# Reading nanobody swaps against a RelE/ParE toxin

The target is a type II toxin-antitoxin system RelE/ParE family toxin from Alphaproteobacteria.

Target sequence: MRWEISRQASDDIDDIIRYTDTNLAADQTRDYVGGLFRSFDLLADNPEMGRVWAPERRCYIYRSHYVFYRIMTNYVVVSDIRNTRQALPEAWQTLR

Starting nanobody, numbered sequentially: QVQLQESGGGLVQAGGSLRLSCAASGGTIILYVIGWFRQAPGKEREFVAASNLFGGNTYYADSVRGRFTISRDNAKNTVYLEMNSLKPEDTAVYYCAANPLSSSIKIEESDYEFWGQGTQVTVSS

Computed backbone of the complex, before any changes:
């Protein structure tokens, strides 16, 4: 199965890159971001492995980030990425 | 939002070479599938070449395969189209396009959300 990222997810990952470049060594940034992309490959191959968060919205935890995604007919869409220390939308916070 | 700016177009004689650049701002090119399209006068815009972030997946239209090479410089946030053995039929406005990253290459114009303004390439005989 294939994967795609939304524009929001693209912006979220760009924020992660800028944060890690500022706060981590370059090789640590490359490893973190590389592992994030490998998580997308894993989710595409195993689309139901993430926890159901809401209708058509699943959550997978990669290190310090929640990866939110949706399963489509022949691919998954990574919709947004949140730091695990951020407040979640109220509905999703109650599901934990 | 990512914004794209093409450059490097111009007039070149048949058999010549030209390198187009697509500089990105407001977004990081490793997070995008990048494609090149072209439009000759009176024709529809057509796919030329595309690459995703990881460089292993490149795709070329049959009309340019073996003559054109797409490449990127992530440090400069720039994608290139190296055009060799140019023919008069390569004359067109060339557009750089981007779409959020996916594991597959996109070849349809409608697959791309962000577009540059275009740069003219003219190949004289």
């Amino acid at each position: 199965m294939r994967w795609e990222i939304s524009r929001q997810a693209s912006d979220d990952i760009d924020d992660i890159i800028r944060y890690t470049d500022t706060n981590l060594a370059a090789d640590q940034t490359r490893d973190y971001v590389g592992g994030l992309f490998r998580s997308f490959d894993l989710l595409a191959d195993n689309p139901e492995m993430g926890r159901v968060w809401a209708p058509e919205r699943r959550c997978y935890i990669y290190r310090s980030h929640y990866v939110f995604y949706r399963i489509m007919t022949n691919y998954v869409v990574v919709s947004d990425i949140r730091n695990t220390r951020q407040a979640l939308p109220e509905a999703w916070q109650t599901l934990r | 939002q990512v914004q794209l700016q093409e450059s490097g177009g111009g007039l070149v004689q048949a058999g010549g070479s030209l390198r187009l650049s697509c500089a990105a701002s407001g977004g990081t090119i490793i997070l995008y599938v990048i494609g090149w399209f072209r439009q000759a006068p009176g024709k529809e815009r057509e796919f030329v070449a595309a690459s995703n972030l990881f460089g292993g997946n490149t795709y070329y239209a049959d009309s340019v395969r073996g003559r054109f090479t797409i490449s990127r410089d992530n440090a400069k946030n720039t994608v290139y189209l190296e055009m060799n053995s140019l023919k008069p039929e390569d004359t067109a406005v060339y557009y750089c396009a981007a779409n959020p990253l996916s594991s597959s290459i996109k070849i349809e114009e409608s697959d791309y959300e962000f577009w540059g303004q275009g740069t003219q390439v003219t190949v004289s005989s």

All structures here are computed, and every outcome reflects a predicted interface score rather than a measured affinity.

## 1. F54L

What happens when the nanobody's CDR2 residue Phe54 becomes leucine?

Prediction: The mutant is level by the score, so the starting sequence remains the working design. Leu54 rests against the target's helical Phe37 as Phe54 did, suggesting that a ring is optional here. Nanobody Leu53 loses that same partner, while Ser104 gains contact with target Arg2.

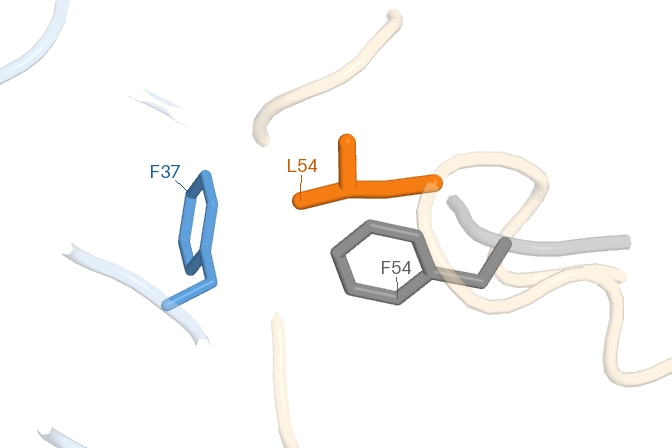
F54L beside target Phe37, with the old side chain gray, the new one orange and target residues blue. Each close-up shows one of several predicted models, with close polar atoms joined by dashes; some don't hold up in repeat predictions, and the text doesn't count them.

## 2. I105V

How does shortening Ile105 in CDR3 to valine compare?

Prediction: This is a better predicted binder, and Val105 enters the working design. Neither side chain touches the target consistently. Nanobody Gln1 gains a hydrogen bond to target Arg7, but the contacts do not explain how the swap helps.

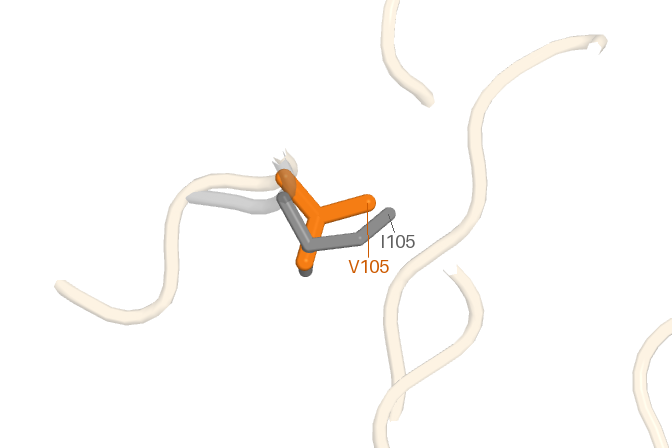
I105V, with no target residue near enough to draw.

## 3. S102G

What follows from replacing CDR3's Ser102 with glycine?

Prediction: The mutant is inferior by the score and is dropped. Serine lies against Glu4 in the target's strand, whereas glycine only grazes Trp3 and Glu4. Lost packing and a more flexible backbone may outweigh a new contact between nanobody Leu31 and target Ser10.

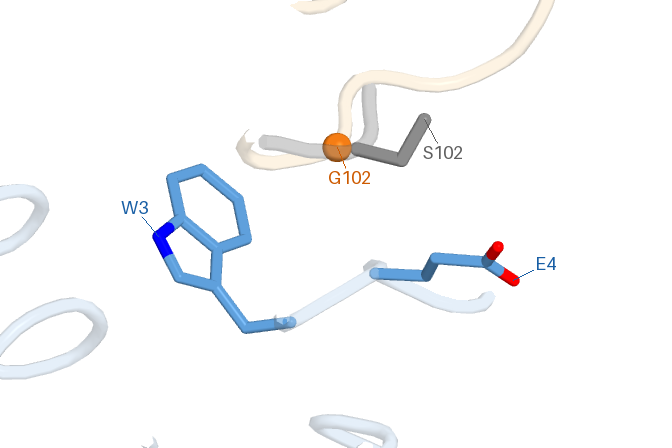
S102G with target Trp3 and Glu4.

## 4. T28V

How does valine compare with Thr28 in CDR1?

Prediction: It gives a much poorer predicted binder, so Thr28 stays. Threonine hydrogen-bonds to the target's helical Asp14, which valine scarcely reaches. Valine is similar in shape but has a methyl in place of the hydroxyl, so the missing bond is the likely cause.

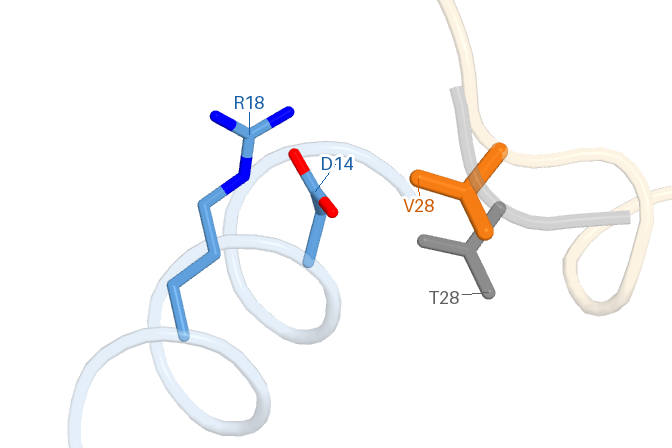
T28V with target Asp14 and Arg18.

## 5. P100Q and L101Y

What if CDR3 takes glutamine at 100 and tyrosine at 101?

Prediction: The pair is far inferior by the score and is discarded. In the working design, Pro100 covers target Ile5, Ser6 and Arg7. Leu101 nestles against target Trp3, Ile5 and Phe37 and forms a backbone hydrogen bond with Ile5. The mutant has no reliable pose, and either swap could be responsible.

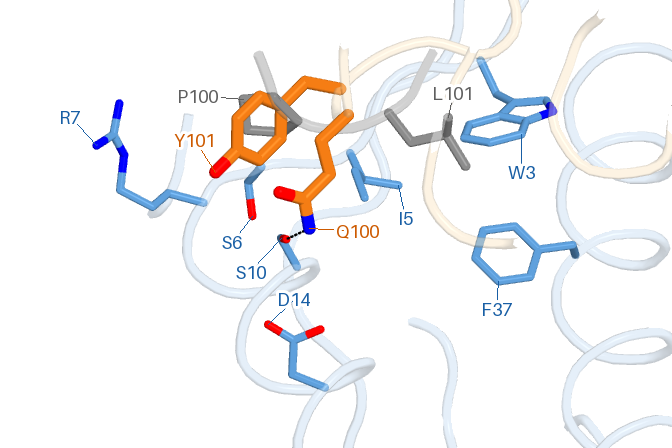
P100Q and L101Y with target Trp3, Ile5, Ser6, Arg7 and Phe37.

## 6. G27H

What does histidine do in place of CDR1's Gly27?

Prediction: The result is a far poorer predicted binder, and glycine is kept. Gly27 only brushes target Asp14, yet the histidine mutant cannot be placed with confidence. The loop may need glycine's small size or backbone freedom.

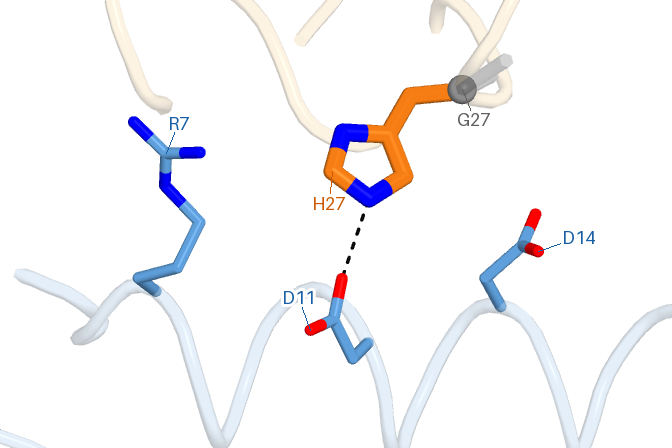
G27H with target Arg7, Asp11 and Asp14.

## 7. S102M

How does methionine fare at CDR3 position 102?

Prediction: It is greatly inferior by the score, leaving Ser102 in place. Serine's contact with target Glu4 gives way to an uncertain pose. Since glycine also lost ground, this position may want a side chain that is present but small.

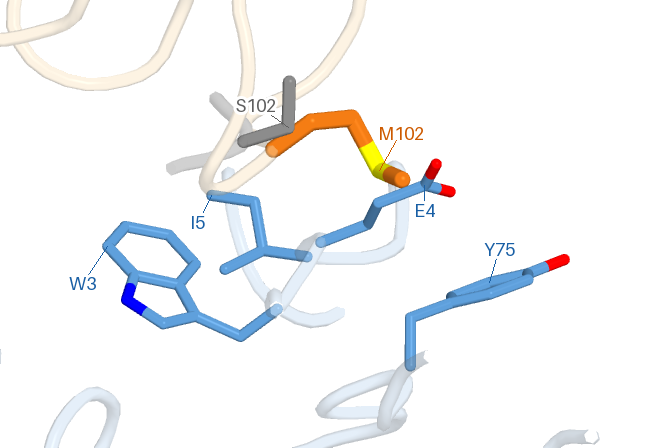
S102M laid onto the earlier design's pose, with target Trp3, Glu4, Ile5 and Tyr75.

## 8. S103I

What comes of changing CDR3's Ser103 to isoleucine?

Prediction: This much poorer predicted binder is set aside. Ser103 sits against target Trp3 and hydrogen-bonds to its backbone through both main chain and side chain. Branched, nonpolar isoleucine cannot supply the side-chain bond, which may be why no dependable pose emerges.

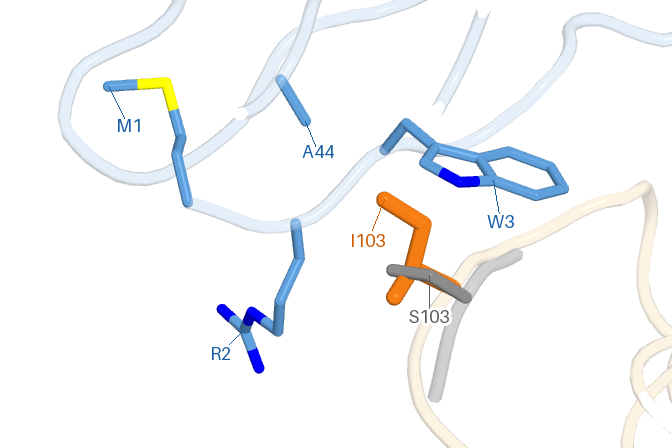
S103I laid onto the earlier design's pose, with target Met1, Arg2, Trp3 and Ala44.

## 9. P100F

What happens when CDR3's Pro100 becomes phenylalanine?

Prediction: The mutant is superior by the score, and Phe100 joins Val105 in the working design. Proline touched target Ile5, Ser6 and Arg7, while phenylalanine lies against helical Arg7 and Ser10. Nanobody Ile30 also picks up target Ile17. The broad ring plausibly covers the helix surface better, and aromatic rings pair well with arginine.

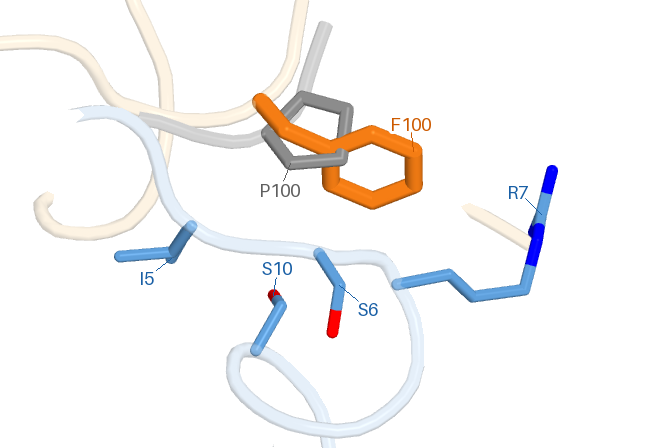
P100F with target Ile5, Ser6, Arg7 and Ser10.

## 10. S102A and S104K

How do alanine at 102 and lysine at 104 fare together in CDR3?

Prediction: They make a far poorer predicted binder, and neither is kept. Ala102 preserves serine's contact with target Glu4. Lys104 presses against target Arg2, which Ser104 only skimmed, and nanobody Thr28 loses its hydrogen bond to target Asp14. Repulsion between lysine and arginine is plausible, but the swaps are not tested separately.

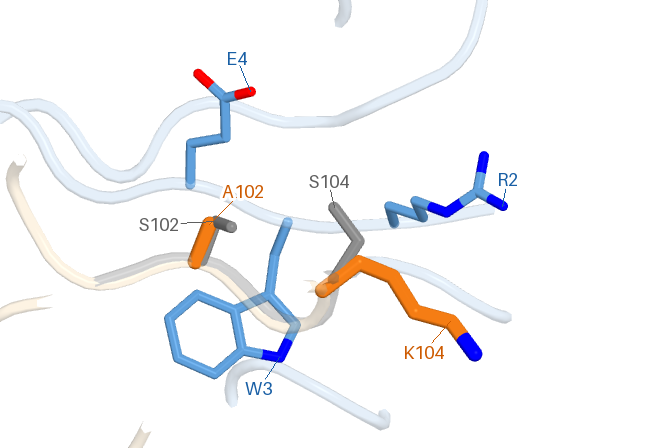
S102A and S104K with target Arg2, Trp3 and Glu4.

## 11. S103D

What does aspartate do at CDR3 position 103?

Prediction: The mutant is about equal by the score, so the working design retains serine. Asp103 keeps the packing and both kinds of hydrogen bond with target Trp3, and adds contact with Arg2. It also approaches the target's like-charged Asp41, which may cancel any gain.

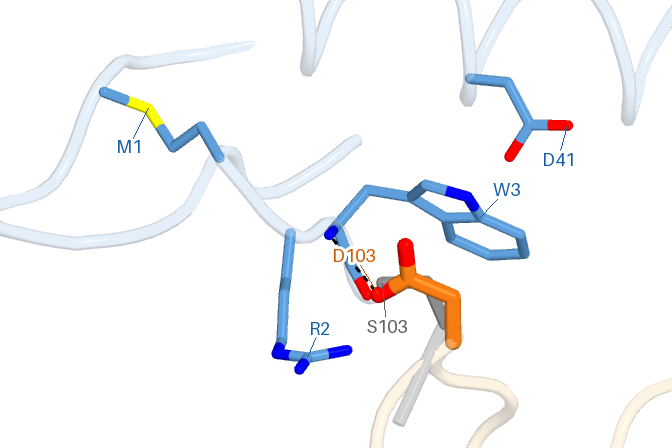
S103D with target Arg2, Trp3 and Asp41.

## 12. L101V

What if CDR3's Leu101 is shortened to valine?

Prediction: By the score, this mutant is far inferior, and leucine stays. Val101 still touches target Trp3, Ile5 and Phe37 but lacks the backbone hydrogen bond to Ile5. Nanobody Leu53 gains target Trp3, while Leu31 loses target Phe37. Valine may be too short to fill this hydrophobic patch while keeping the backbones aligned.

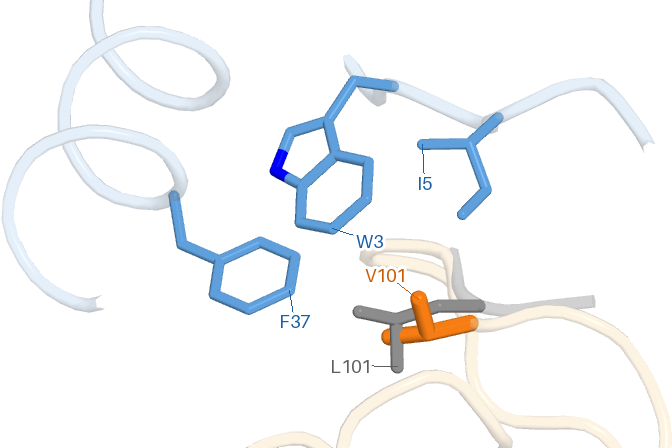
L101V with target Trp3, Ile5 and Phe37.

## 13. S103W

How does tryptophan compare with CDR3's Ser103?

Prediction: It yields a much poorer predicted binder and is not adopted. Serine's hydrogen-bonded hold on target Trp3 gives way to an unreliable pose. The results so far suggest that a compact polar residue suits this spot on the strand.

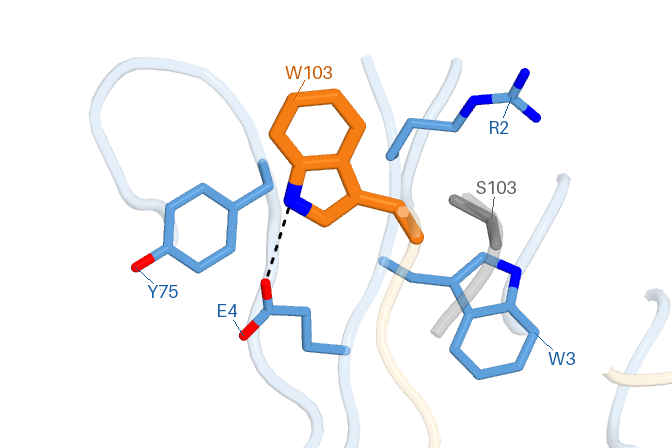
S103W with target Arg2, Trp3, Glu4 and Tyr75.

## 14. L101I and F114V

What follows from isoleucine at 101 and valine at 114, both in CDR3?

Prediction: The combination is heavily inferior by the score and is dropped. Leu101 was seated on target Trp3, Ile5 and Phe37, while Phe114 only grazed Arg7. No trustworthy pose remains. Isoleucine branches near the backbone like valine and may fit poorly too, but F114V could contribute.

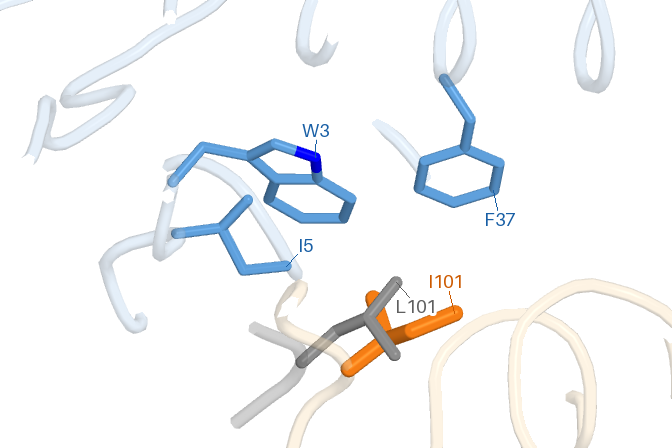
L101I with target Trp3, Ile5 and Phe37.

## 15. L31N

What happens when CDR1's Leu31 becomes asparagine?

Prediction: The mutant is a poorer predicted binder, so Leu31 remains. Leucine touches target Ile13, Asp14 and Phe37. Asparagine keeps Ile13, loses Phe37, and hydrogen-bonds to Asp14 and to Ser10's side chain and backbone.

Nearby, nanobody Thr28 trades its bond with target Asp14 for contact with Ile17. Nanobody Tyr32 bonds to Asp14 instead, and Phe54 meets target Gly34. The added polar contacts apparently do not repay the lost hydrophobic packing and Thr28 bond.

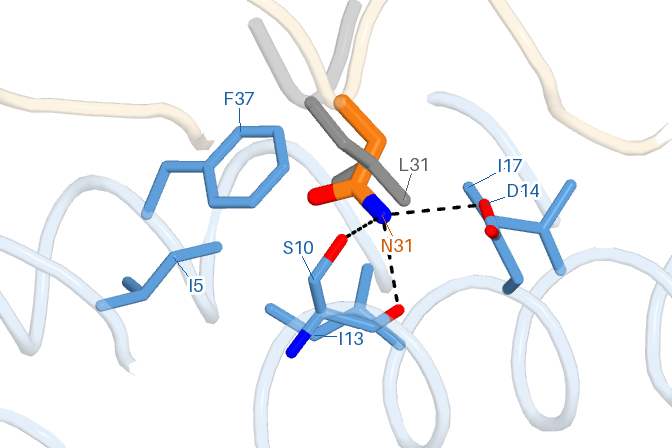
L31N with target Ser10, Ile13, Asp14, Ile17 and Phe37.

## 16. F100G and F114S

What if CDR3 takes glycine at 100 and serine at 114?

Prediction: A far poorer predicted binder results, and both phenylalanines stay. Phe100 covered target Arg7 and Ser10, and Phe114 brushed Arg7, but neither replacement makes lasting contact. Losing Phe100's ring may matter more, though this pair cannot establish that.

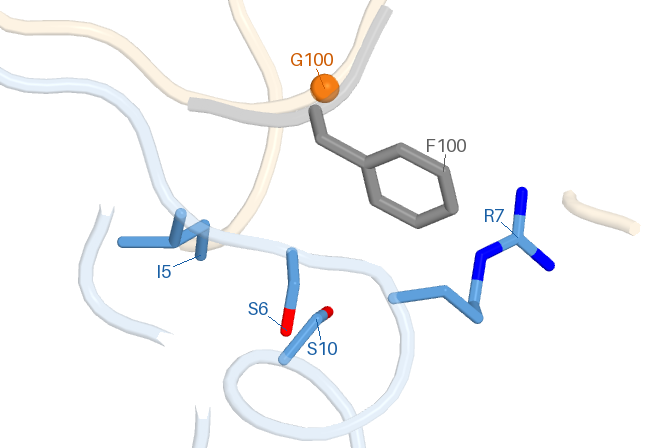
F100G with target Ile5, Ser6, Arg7 and Ser10.

## 17. F54L and S104D

How does leucine at CDR2 position 54 fare with aspartate at CDR3 position 104?

Prediction: The pair is superior by the score, and both swaps enter the working design. Leu54 keeps phenylalanine's contact with target Phe37 and also reaches Trp3. Where Ser104 barely met target Arg2, Asp104 packs against it and forms a salt bridge. F54L alone was neutral in the starting design, hinting that the charge pairing helps, but S104D is never tested alone.

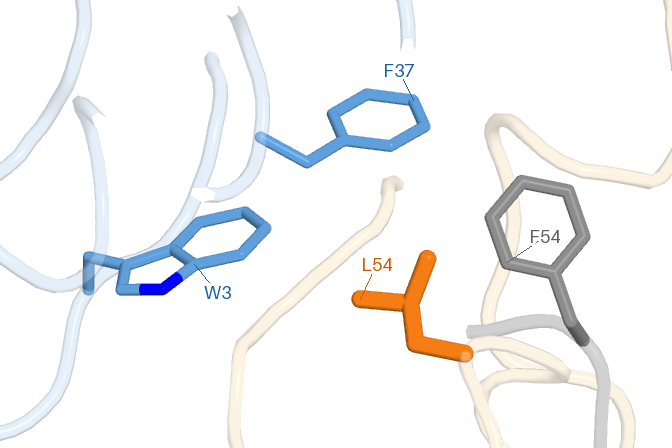
F54L with target Trp3 and Phe37.

## 18. S103W

How does tryptophan at CDR3 position 103 fare with Leu54 and Asp104 present?

Prediction: It is again far inferior by the score, so Ser103 stays. This time Trp103 lies against target Arg2 and Trp3 and keeps the main-chain hydrogen bond to Trp3. Serine's side-chain bond disappears, as does nanobody Leu31's contact with target Ile17. Extra bulk seems a poor substitute for that hydrogen bond.

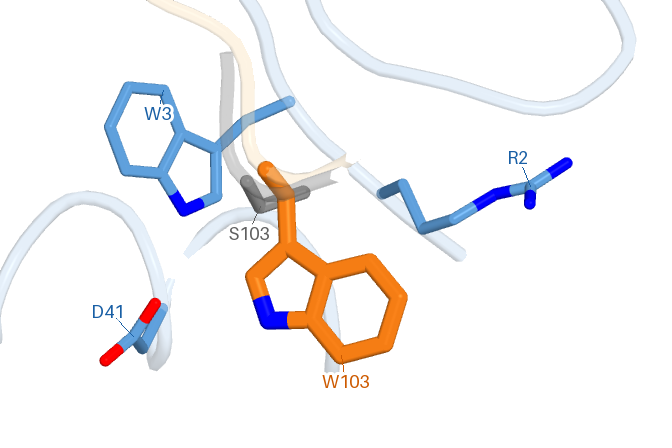
S103W with target Arg2, Trp3 and Asp41.

## The resulting design

The best design carries F54L, P100F, S104D and I105V. It is a far better predicted binder than the start, with a confidently modelled interface.

Final sequence: QVQLQESGGGLVQAGGSLRLSCAASGGTIILYVIGWFRQAPGKEREFVAASNLLGGNTYYADSVRGRFTISRDNAKNTVYLEMNSLKPEDTAVYYCAANFLSSDVKIEESDYEFWGQGTQVTVSS

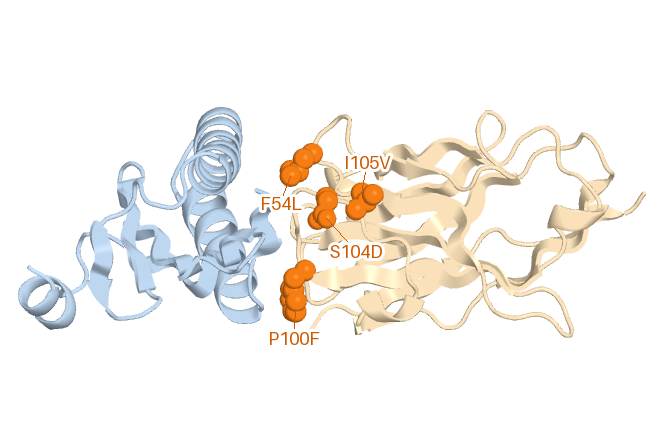
The final complex, with the target pale blue, the nanobody pale orange and side chains that differ from the start as orange spheres.

## What this target wants

The predictions favor a CDR3 that pairs its backbone with the target's strand at Trp3 and Ile5. Along that loop, they favor aromatic Phe100 against target Ile5, Arg7 and Ser10, and Leu101 against Trp3, Ile5 and Phe37. Small Ser102 suits target Glu4, while position 103 prefers a compact polar side chain that bonds to Trp3's backbone. An acidic residue at 104 appears to complement target Arg2. Val105 is favored for reasons the contacts leave unclear.

On the target's helices, the predictions favor a hydroxyl at nanobody position 28 for Asp14, and hydrophobic Leu31 against Ile13, Ile17 and Phe37. Either leucine or phenylalanine at 54 can cover target Phe37.

They disfavor histidine at nanobody position 27, valine at 28 or 101, asparagine at 31, glycine or methionine at 102, and bulky hydrophobic residues at 103. Lysine at 104 is also suspect, although it appears only alongside another swap.